Interviewer: The target is profilin from Dictyostelia, with this sequence: MSWQGYVDEQLIGTGLLENAAILSVADGSVWGVKPSDFIKSGEGANIVELYKSPSNAFSKGIVIGGVKYMGIKADERSLYGKKGATGVACAKTNQCIIIGYYNEKQQPGNAALCVEKLADYLIDNGY

The starting minibinder is: QSALEELIAQLEDPDPRQFLQAFLAVIEAVKAGDESVSFSMEELLEEIDDLEEYFVEFFGPEGIEPFERIKEYMKQ

Predicted complex (target, then binder):
């Protein structure tokens, strides 16, 4: 399955996320994304940088889709952020970063599990 | 503040503990005028009730007491 295939089928296709992306952990380049304008210029590289010092998610926020999310969980694997009734969940594997955005109609816990489940699958398959 | 830091440190679940420790540090930095923090007190106060609901939903009720004390501290 292609990277865009994972985005379309395993992330967006669940209905648990409104937007999703998969980025290279090396430089934050987009391997798959939906909608196509979800990840703004420079955001991918900044997310990679944020994983180098995850505590910055609390002081600097997590900026995705042009929105600054307040960090609520941040470690070497997971970055979760909140803005009003919406939020983001990010999970890092050996080769990529999976990003999900959920809106007010979706459940934050289910969105995070969706992202984390794909991360586990990719890690188990060497990614 | 010292008592609040101690109350937070006693939480068993590392996830709510990490968040509350970091959030208190952010609030203190904002009060001190630390420009390295990307949030204003106004932004934080606008989000605080929704953030508390999310905190309980995501982490459970552990840490509600120190969370409410941080909210009080924000208004001082």
């Amino acid at each position: 399955m292609s990277w865009q295939g994972y985005v379309d089928e395993q992330l967006i296709g669940t209905g648990l996320l409104e937007n999703a992306a998969i980025l290279s952990v090396a430089d934050g380049s987009v391997w798959g994304v939906k909608p196509s304008d979800f990840i703004k210029s420079g955001e991918g590289a900044n997310i990679v940088e944020l994983y180098k010092s995850p505590s910055n998610a609390f002081s600097k926020g997590i900026v995705i889709g042009g929105v600054k999310y307040m960090g609520i969980k941040a470690d070497e694997r997971s970055l979760y952020g909140k803005k009003g009734a919406t939020g983001v969940a990010c999970a890092k594997t050996n080769q990529c970063i999976i990003i999900g955005y959920y809106n007010e109609k979706q459940q934050p816990g289910n969105a995070a599990l969706c992202v984390e489940k794909l991360a586990d699958y990719l890690i188990d398959n060497g990614y | 503040q010292s008592a609040l830091e101690e109350l937070i440190a006693q939480l068993e679940d590392p996830d709510p503990r990490q968040f509350l420790q970091a959030f208190l540090a952010v609030i203190e930095a904002v009060k001190a005028g630390d420009e390295s923090v990307s949030f204003s007190m106004e932004e934080l106060l606008e989000e605080i009730d929704d953030l508390e609901e999310y905190f309980v939903e995501f982490f459970g009720p552990e840490g509600i007491e120190p969370f409410e004390r941080i909210k009080e501290y924000m208004k001082q």

Designer: Every structure and effect described here comes from a computational prediction rather than a measurement.

Interviewer: What happens with Q18N, F19Y, V37T and F59Y in the binder?

Designer: Together they are predicted to be deleterious, so the starting design remains the parent. Binder Q18 rests against target F58 and hydrogen-bonds to the backbone of target A74, while the shorter N18 has no stable partner. Y19 keeps target F58 and I72 but loses G71. T37 stays marginal, and Y59 gains a hydrogen bond to the backbone of target I72. The losses may outweigh the gains, but no single mutation can be blamed.

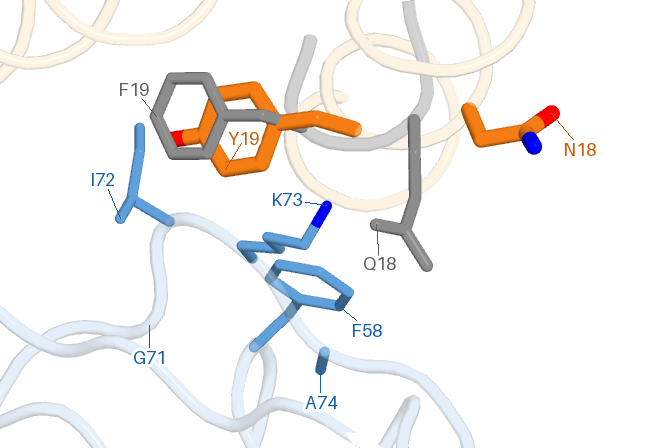
F19Y and Q18N near target F58, G71, I72 and A74, with old side chains gray, new ones orange and target residues blue. Only one of the repeated predictions is pictured each time, with dashes for its possible hydrogen bonds; some don't hold up in repeat predictions, and the text doesn't count them.

Interviewer: What about A22L, F39L, E43K and D50Q?

Designer: The calculation strongly disfavors them and finds no reliable binding arrangement. In the parent, A22 meets target F58, loop residue F39 lies across target S59, K60, G61, K68 and M70, and D50 is peripheral. E43 forms a salt bridge with target K68, so a lysine there could turn attraction into repulsion, though that is only an inference.

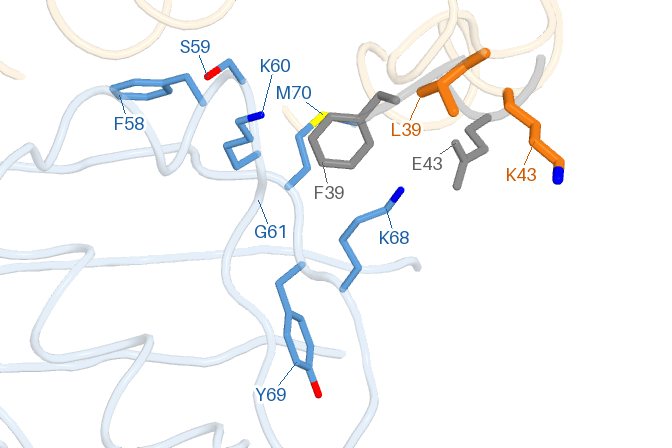
F39L and E43K overlaid on the parent's pose, near target S59, K60, K68 and M70.

Interviewer: And F19L, A22N, F39L and Y54F?

Designer: This design is predicted to bind much more weakly. L19 retains only target I72, and L39 only target K68. By contrast, N22 still meets target F58, and F54 preserves the tyrosine's contacts with target I72, K82 and P108. That points toward the leucines, which are hydrophobic but lack the broad face of an aromatic ring.

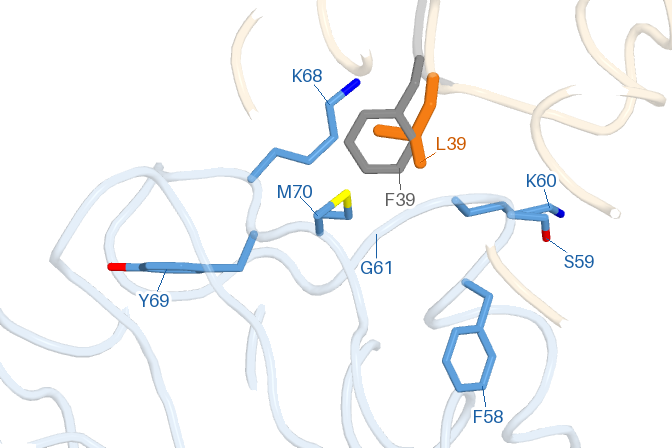
F39L beside target S59, K60, G61, K68 and M70.

Interviewer: How does E47M fare alone?

Designer: It is predicted to be neutral, and the parent stays. On the binder's third helix, E47 lies against target K83 and hydrogen-bonds to the backbone of target G84. Methionine gives these up for target M70, apparently an even exchange of polar contact for hydrophobic packing.

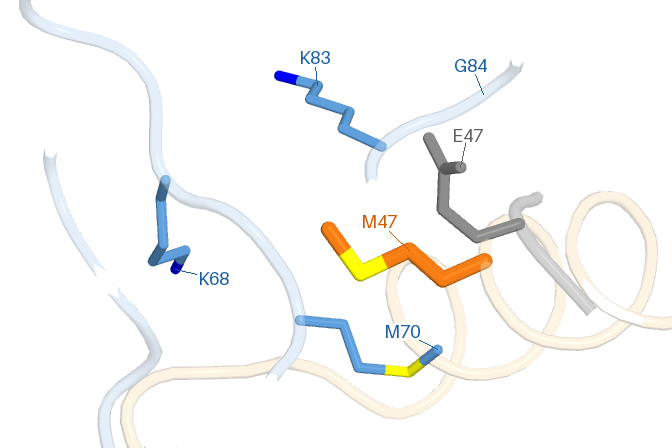
E47M with target K68, M70, K83 and G84.

Interviewer: What do A22G, S38G, I48L and L51A do?

Designer: They are strongly disfavored by the calculation. G22 largely loses target F58, A51 largely loses target M70, and L48 only grazes that methionine. G38 keeps its backbone hydrogen bonds, but the bond from binder S36 to target K60 and the salt bridge from binder E43 to target K68 disappear. Thinner packing and a flexible glycine within the second helix are plausible causes.

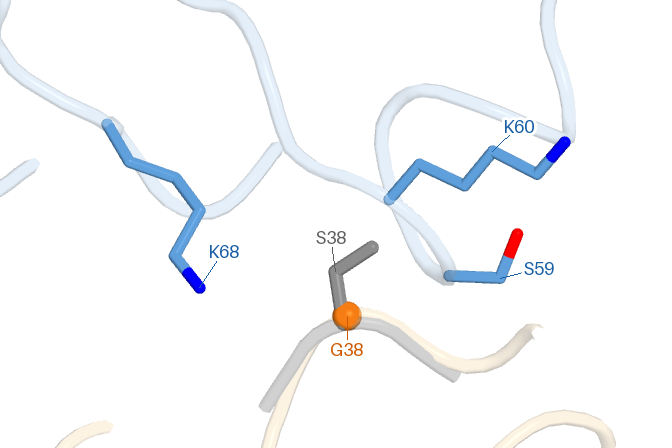
S38G with target S59, K60 and K68.

Interviewer: What about A22F?

Designer: The prediction is neutral, so it isn't kept. Phenylalanine maintains alanine's contact with target F58 and also reaches target S55. There seems to be room for a large side chain here, with little reward for filling it.

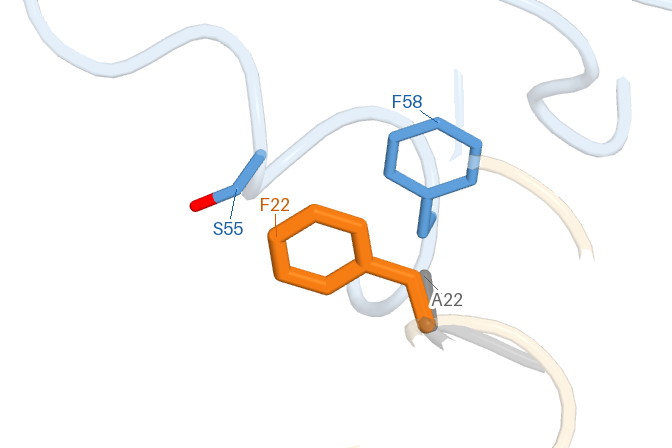
A22F beside target S55 and F58.

Interviewer: And E6R, Q10N, E52K and F59Y?

Designer: Predicted binding is about the same, and the parent is unchanged. Binder positions 6, 10 and 52 have no lasting target contact before or after, which may explain why charge reversals are tolerated. F59 only skims target I72, and in this design Y59 finds no consistent partner.

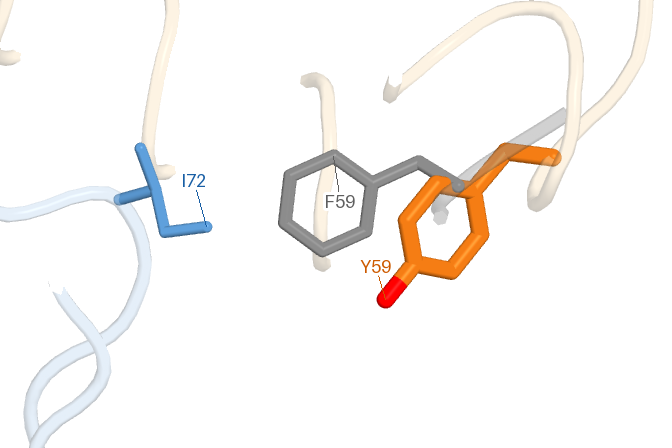
F59Y near target I72.

Interviewer: What is the effect of F39S?

Designer: It is predicted to be strongly deleterious. Where phenylalanine spans target S59, K60, G61, K68 and M70, serine just brushes K68. New contacts along the binder's third helix don't compensate. This single mutation isolates the importance of F39, whose ring probably covers the methionine and the hydrocarbon stems of the lysines.

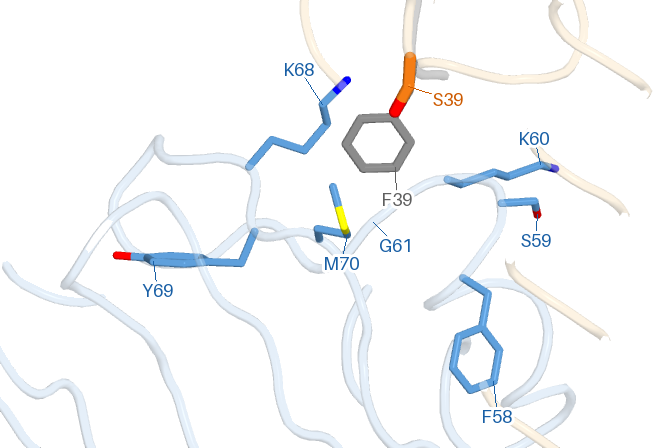
F39S with target S59, K60, G61, K68 and M70.

Interviewer: How about D15E, A22V, F39D and Y54V?

Designer: The combination is heavily disfavored by the calculation, and its placement on the target is too uncertain to read contacts from. F39D puts a charge where the ring was, and Y54V shortens a side chain that reached target I72, K82 and P108. D15E and A22V alter the partners of target K73 and F58, respectively. Given F39S, losing that ring could be enough.

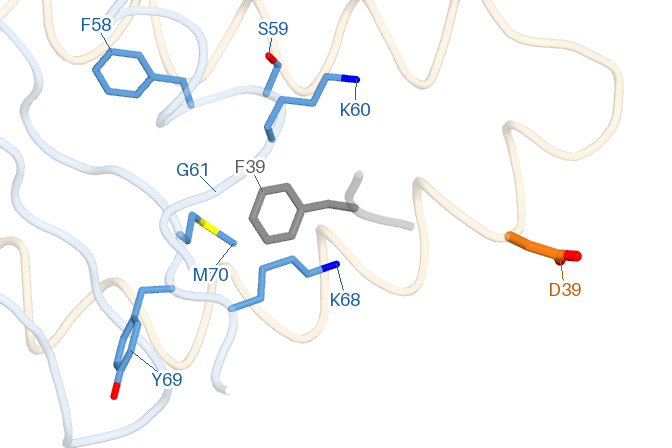
F39D superimposed on the parent's pose, near target S59, K60, K68 and M70.

Interviewer: What does E47Q do?

Designer: It comes out neutral in the calculation and isn't carried forward. Glutamine preserves both the packing against target K83 and the hydrogen bond to the backbone of target G84. An amide can accept that bond as a carboxylate does, so the negative charge appears dispensable.

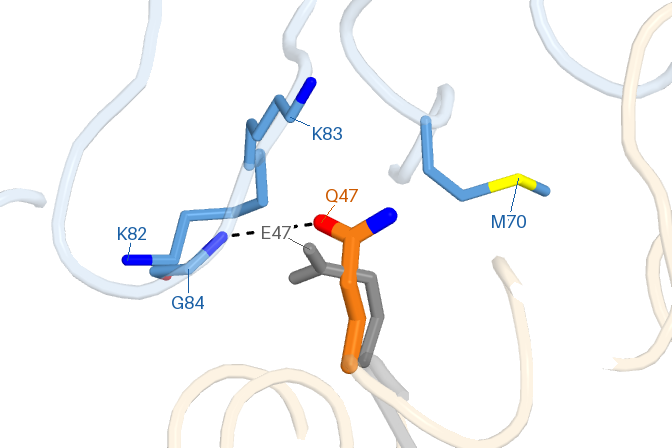
E47Q with target M70, K82, K83 and G84.

Interviewer: And F19Y, V37E, E57D and F58V?

Designer: Much weaker binding is predicted. Y19 again keeps target F58 and I72 but loses G71, and binder Q18 slips off target F58. The binder's own F58 touches target Y80 and G109, whereas valine retains only Y80. D57 gains a hydrogen bond to the backbone of target G109, and E37 remains marginal. The added hydroxyl at 19 may fit poorly, but its effect isn't isolated.

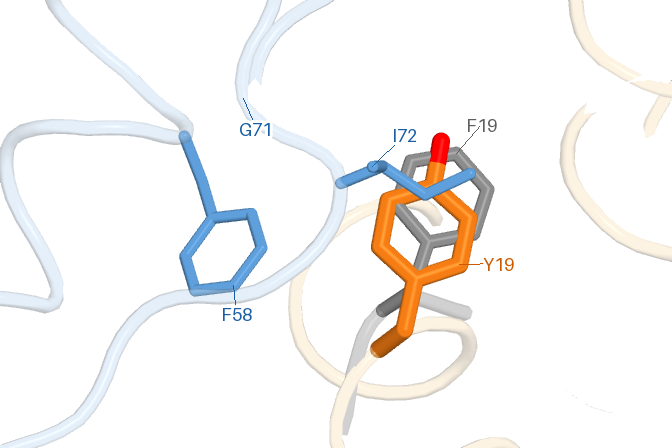
F19Y beside target F58, G71 and I72.

Interviewer: What about V37A by itself?

Designer: The calculation disfavors it. Valine and alanine both only graze target S59. Elsewhere, binder D15 stops packing against target K73, while the third helix picks up target Y102 and P108. These contacts don't clearly explain the result.

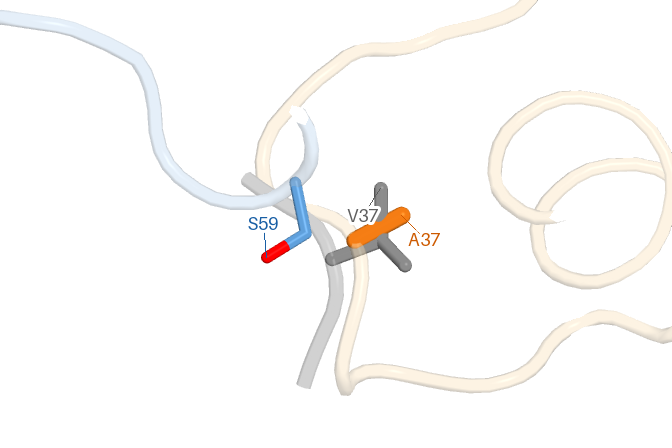
V37A near target S59.

Interviewer: How does F19D turn out?

Designer: It is predicted to be highly deleterious, with no dependable model of the complex. In the parent, the ring extends from the second helix onto target F58, G71 and I72. Aspartate probably fails to cover that nonpolar patch, and burying its charge would mean a costly loss of surrounding water.

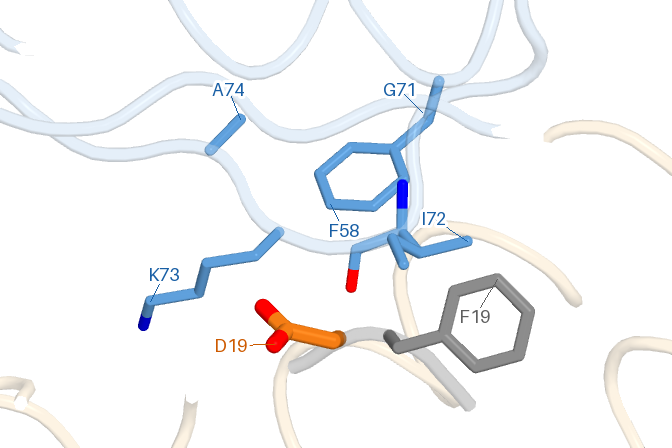
F19D with target F58, G71, I72, K73 and A74.

Interviewer: What happens with Q18W, F23M, F39W and E47Y?

Designer: The set is predicted to be neutral, so the parent stands. W18 trades glutamine's hydrogen bond for packing across target F58, K73 and A74, and M23 loses a faint contact with target M70. W39 still covers target K68 and M70 and hydrogen-bonds to the backbone of target F58 and S59. Y47 keeps target K83 and exchanges G84 for K68, Y69 and M70. Another aromatic seems acceptable at 39, although gains and losses could be cancelling.

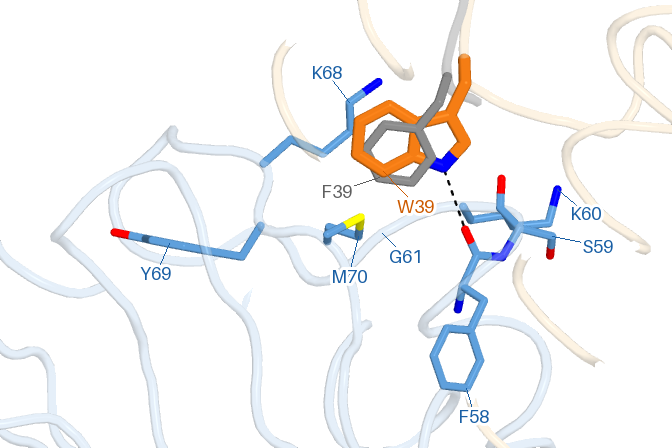
F39W beside target F58, S59, K68 and M70.

Interviewer: And D15V?

Designer: This design is predicted to bind more tightly and becomes the parent. D15, on the second helix, packs against target K73 and forms a salt bridge with it, yet V15 has no persistent target contact. Binder L44 also loses target M70, so the contacts don't explain the gain. Exposed salt bridges often contribute little because water competes for both charges, which may be why this one is expendable.

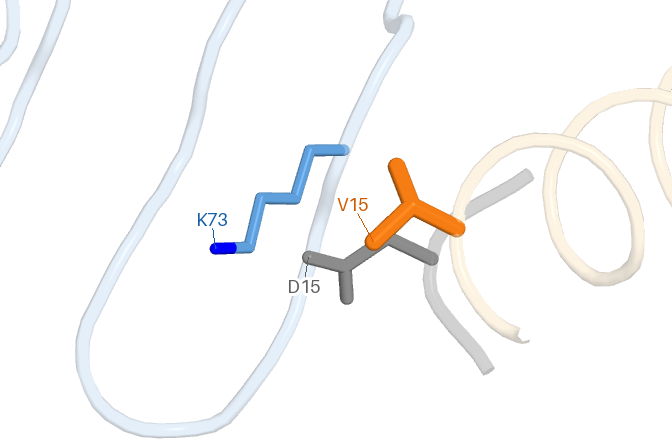
D15V near target K73.

Interviewer: On that parent, what does A22S do?

Designer: The calculation is indifferent to it, and alanine stays. Serine lies against target F58 just as alanine does. With A22F also neutral, this position seems to tolerate some variety in size and polarity.

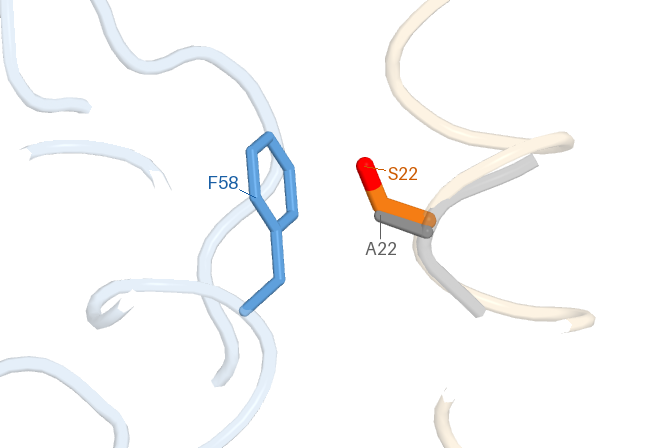
A22S beside target F58.

Interviewer: What about E72A?

Designer: A neutral effect is predicted, and it isn't adopted. Neither glutamate nor alanine at this position on the binder's fourth helix engages the target consistently, so the change presumably goes unnoticed at the interface.

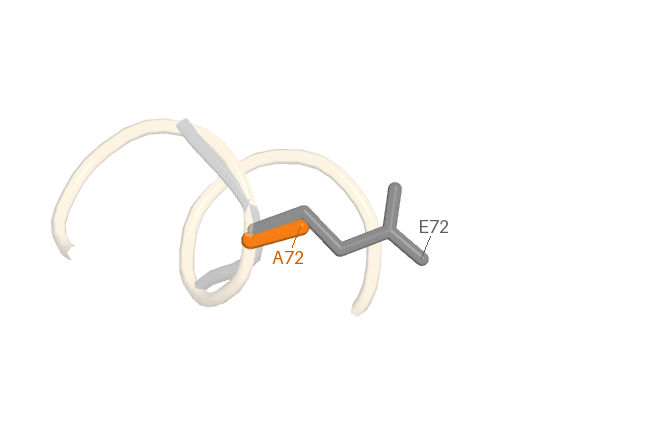
E72A, with no target residue close enough to be drawn.

Interviewer: How does F19M fare?

Designer: It is strongly disfavored by the calculation. In this parent, F19 bridges target F58 and I72, while methionine holds only I72. Binder V26 also loses target S59, and binder F55 loses target I72. Hydrophobicity alone seems insufficient: the patch appears to suit a flat, rigid, wholly nonpolar ring, which also fits the designs carrying leucine, tyrosine or aspartate here.

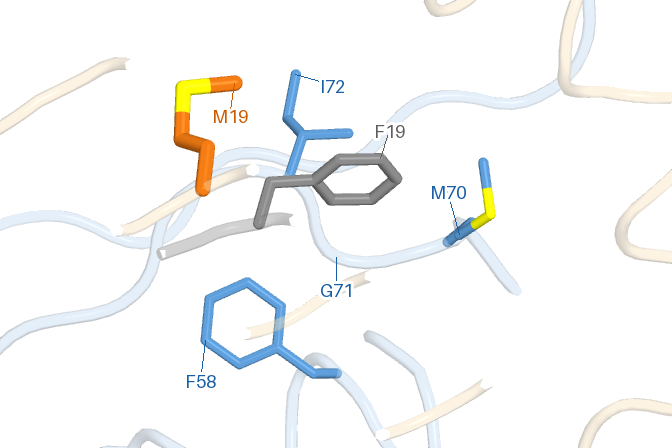
F19M with target F58, M70, G71 and I72.

Interviewer: And S38G, D50G, F58M and G63L?

Designer: The calculation favors them, and all are carried forward. G38 gives up serine's packing against target K60 but keeps the backbone hydrogen bonds to target S59 and K68, which need no side chain. G50 leaves target G84 and only skims K82, M58 loosens the contact with target G109, and position 63 stays off the interface. Binder V15 now packs against target K73. Leucine might steady the fourth helix better than glycine, but the contacts offer no clear explanation, and no mutation can be credited alone.

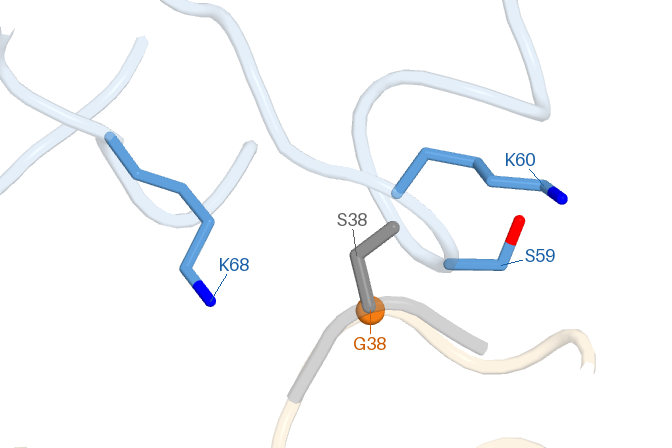
S38G beside target S59, K60 and K68.

Interviewer: Which design is best overall?

Designer: The one carrying D15V, S38G, D50G, F58M and G63L. It is predicted to bind much more tightly than the starting design, and its interface is modelled with confidence.

Its sequence is: QSALEELIAQLEDPVPRQFLQAFLAVIEAVKAGDESVGFSMEELLEEIDGLEEYFVEMFGPELIEPFERIKEYMKQ

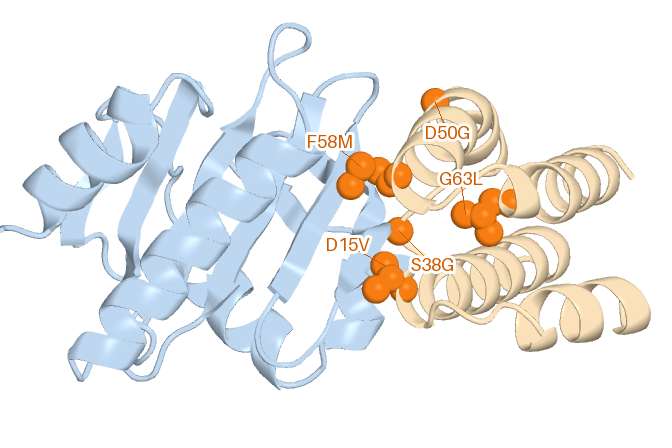
The whole final complex, with the target pale blue, the binder pale orange and side chains that differ from the start as orange spheres.

Interviewer: What does this target want from a binder?

Designer: Above all, the predictions favor aromatic anchors at binder positions 19 and 39. Phenylalanine at 19 covers target F58, G71 and I72. Phenylalanine at 39 spans target S59 through G61, K68 and M70, with tryptophan a possible alternative seen only alongside other mutations.

Around those anchors, the favored design keeps Q18 hydrogen-bonded to the backbone of target A74, and the loop backbone at 36 and 38 bonded to target S59, K60 and K68. E43 pairs with target K68, and Y54 lies against target I72, K82 and P108. Support for these is less direct, since none was changed alone. Valine is preferred over aspartate at binder position 15 and over alanine at 37, for reasons the contacts leave open. Position 22 accepts alanine, serine or phenylalanine, and 47 accepts glutamate, glutamine or methionine.

The predictions argue against replacing either anchor with a small, charged or aliphatic side chain and, more tentatively, against tyrosine at 19, a positive charge at 43, or trimming 22 and 51 together. They favor keeping the target's nonpolar patches covered by rings over simply adding contacts at the edges.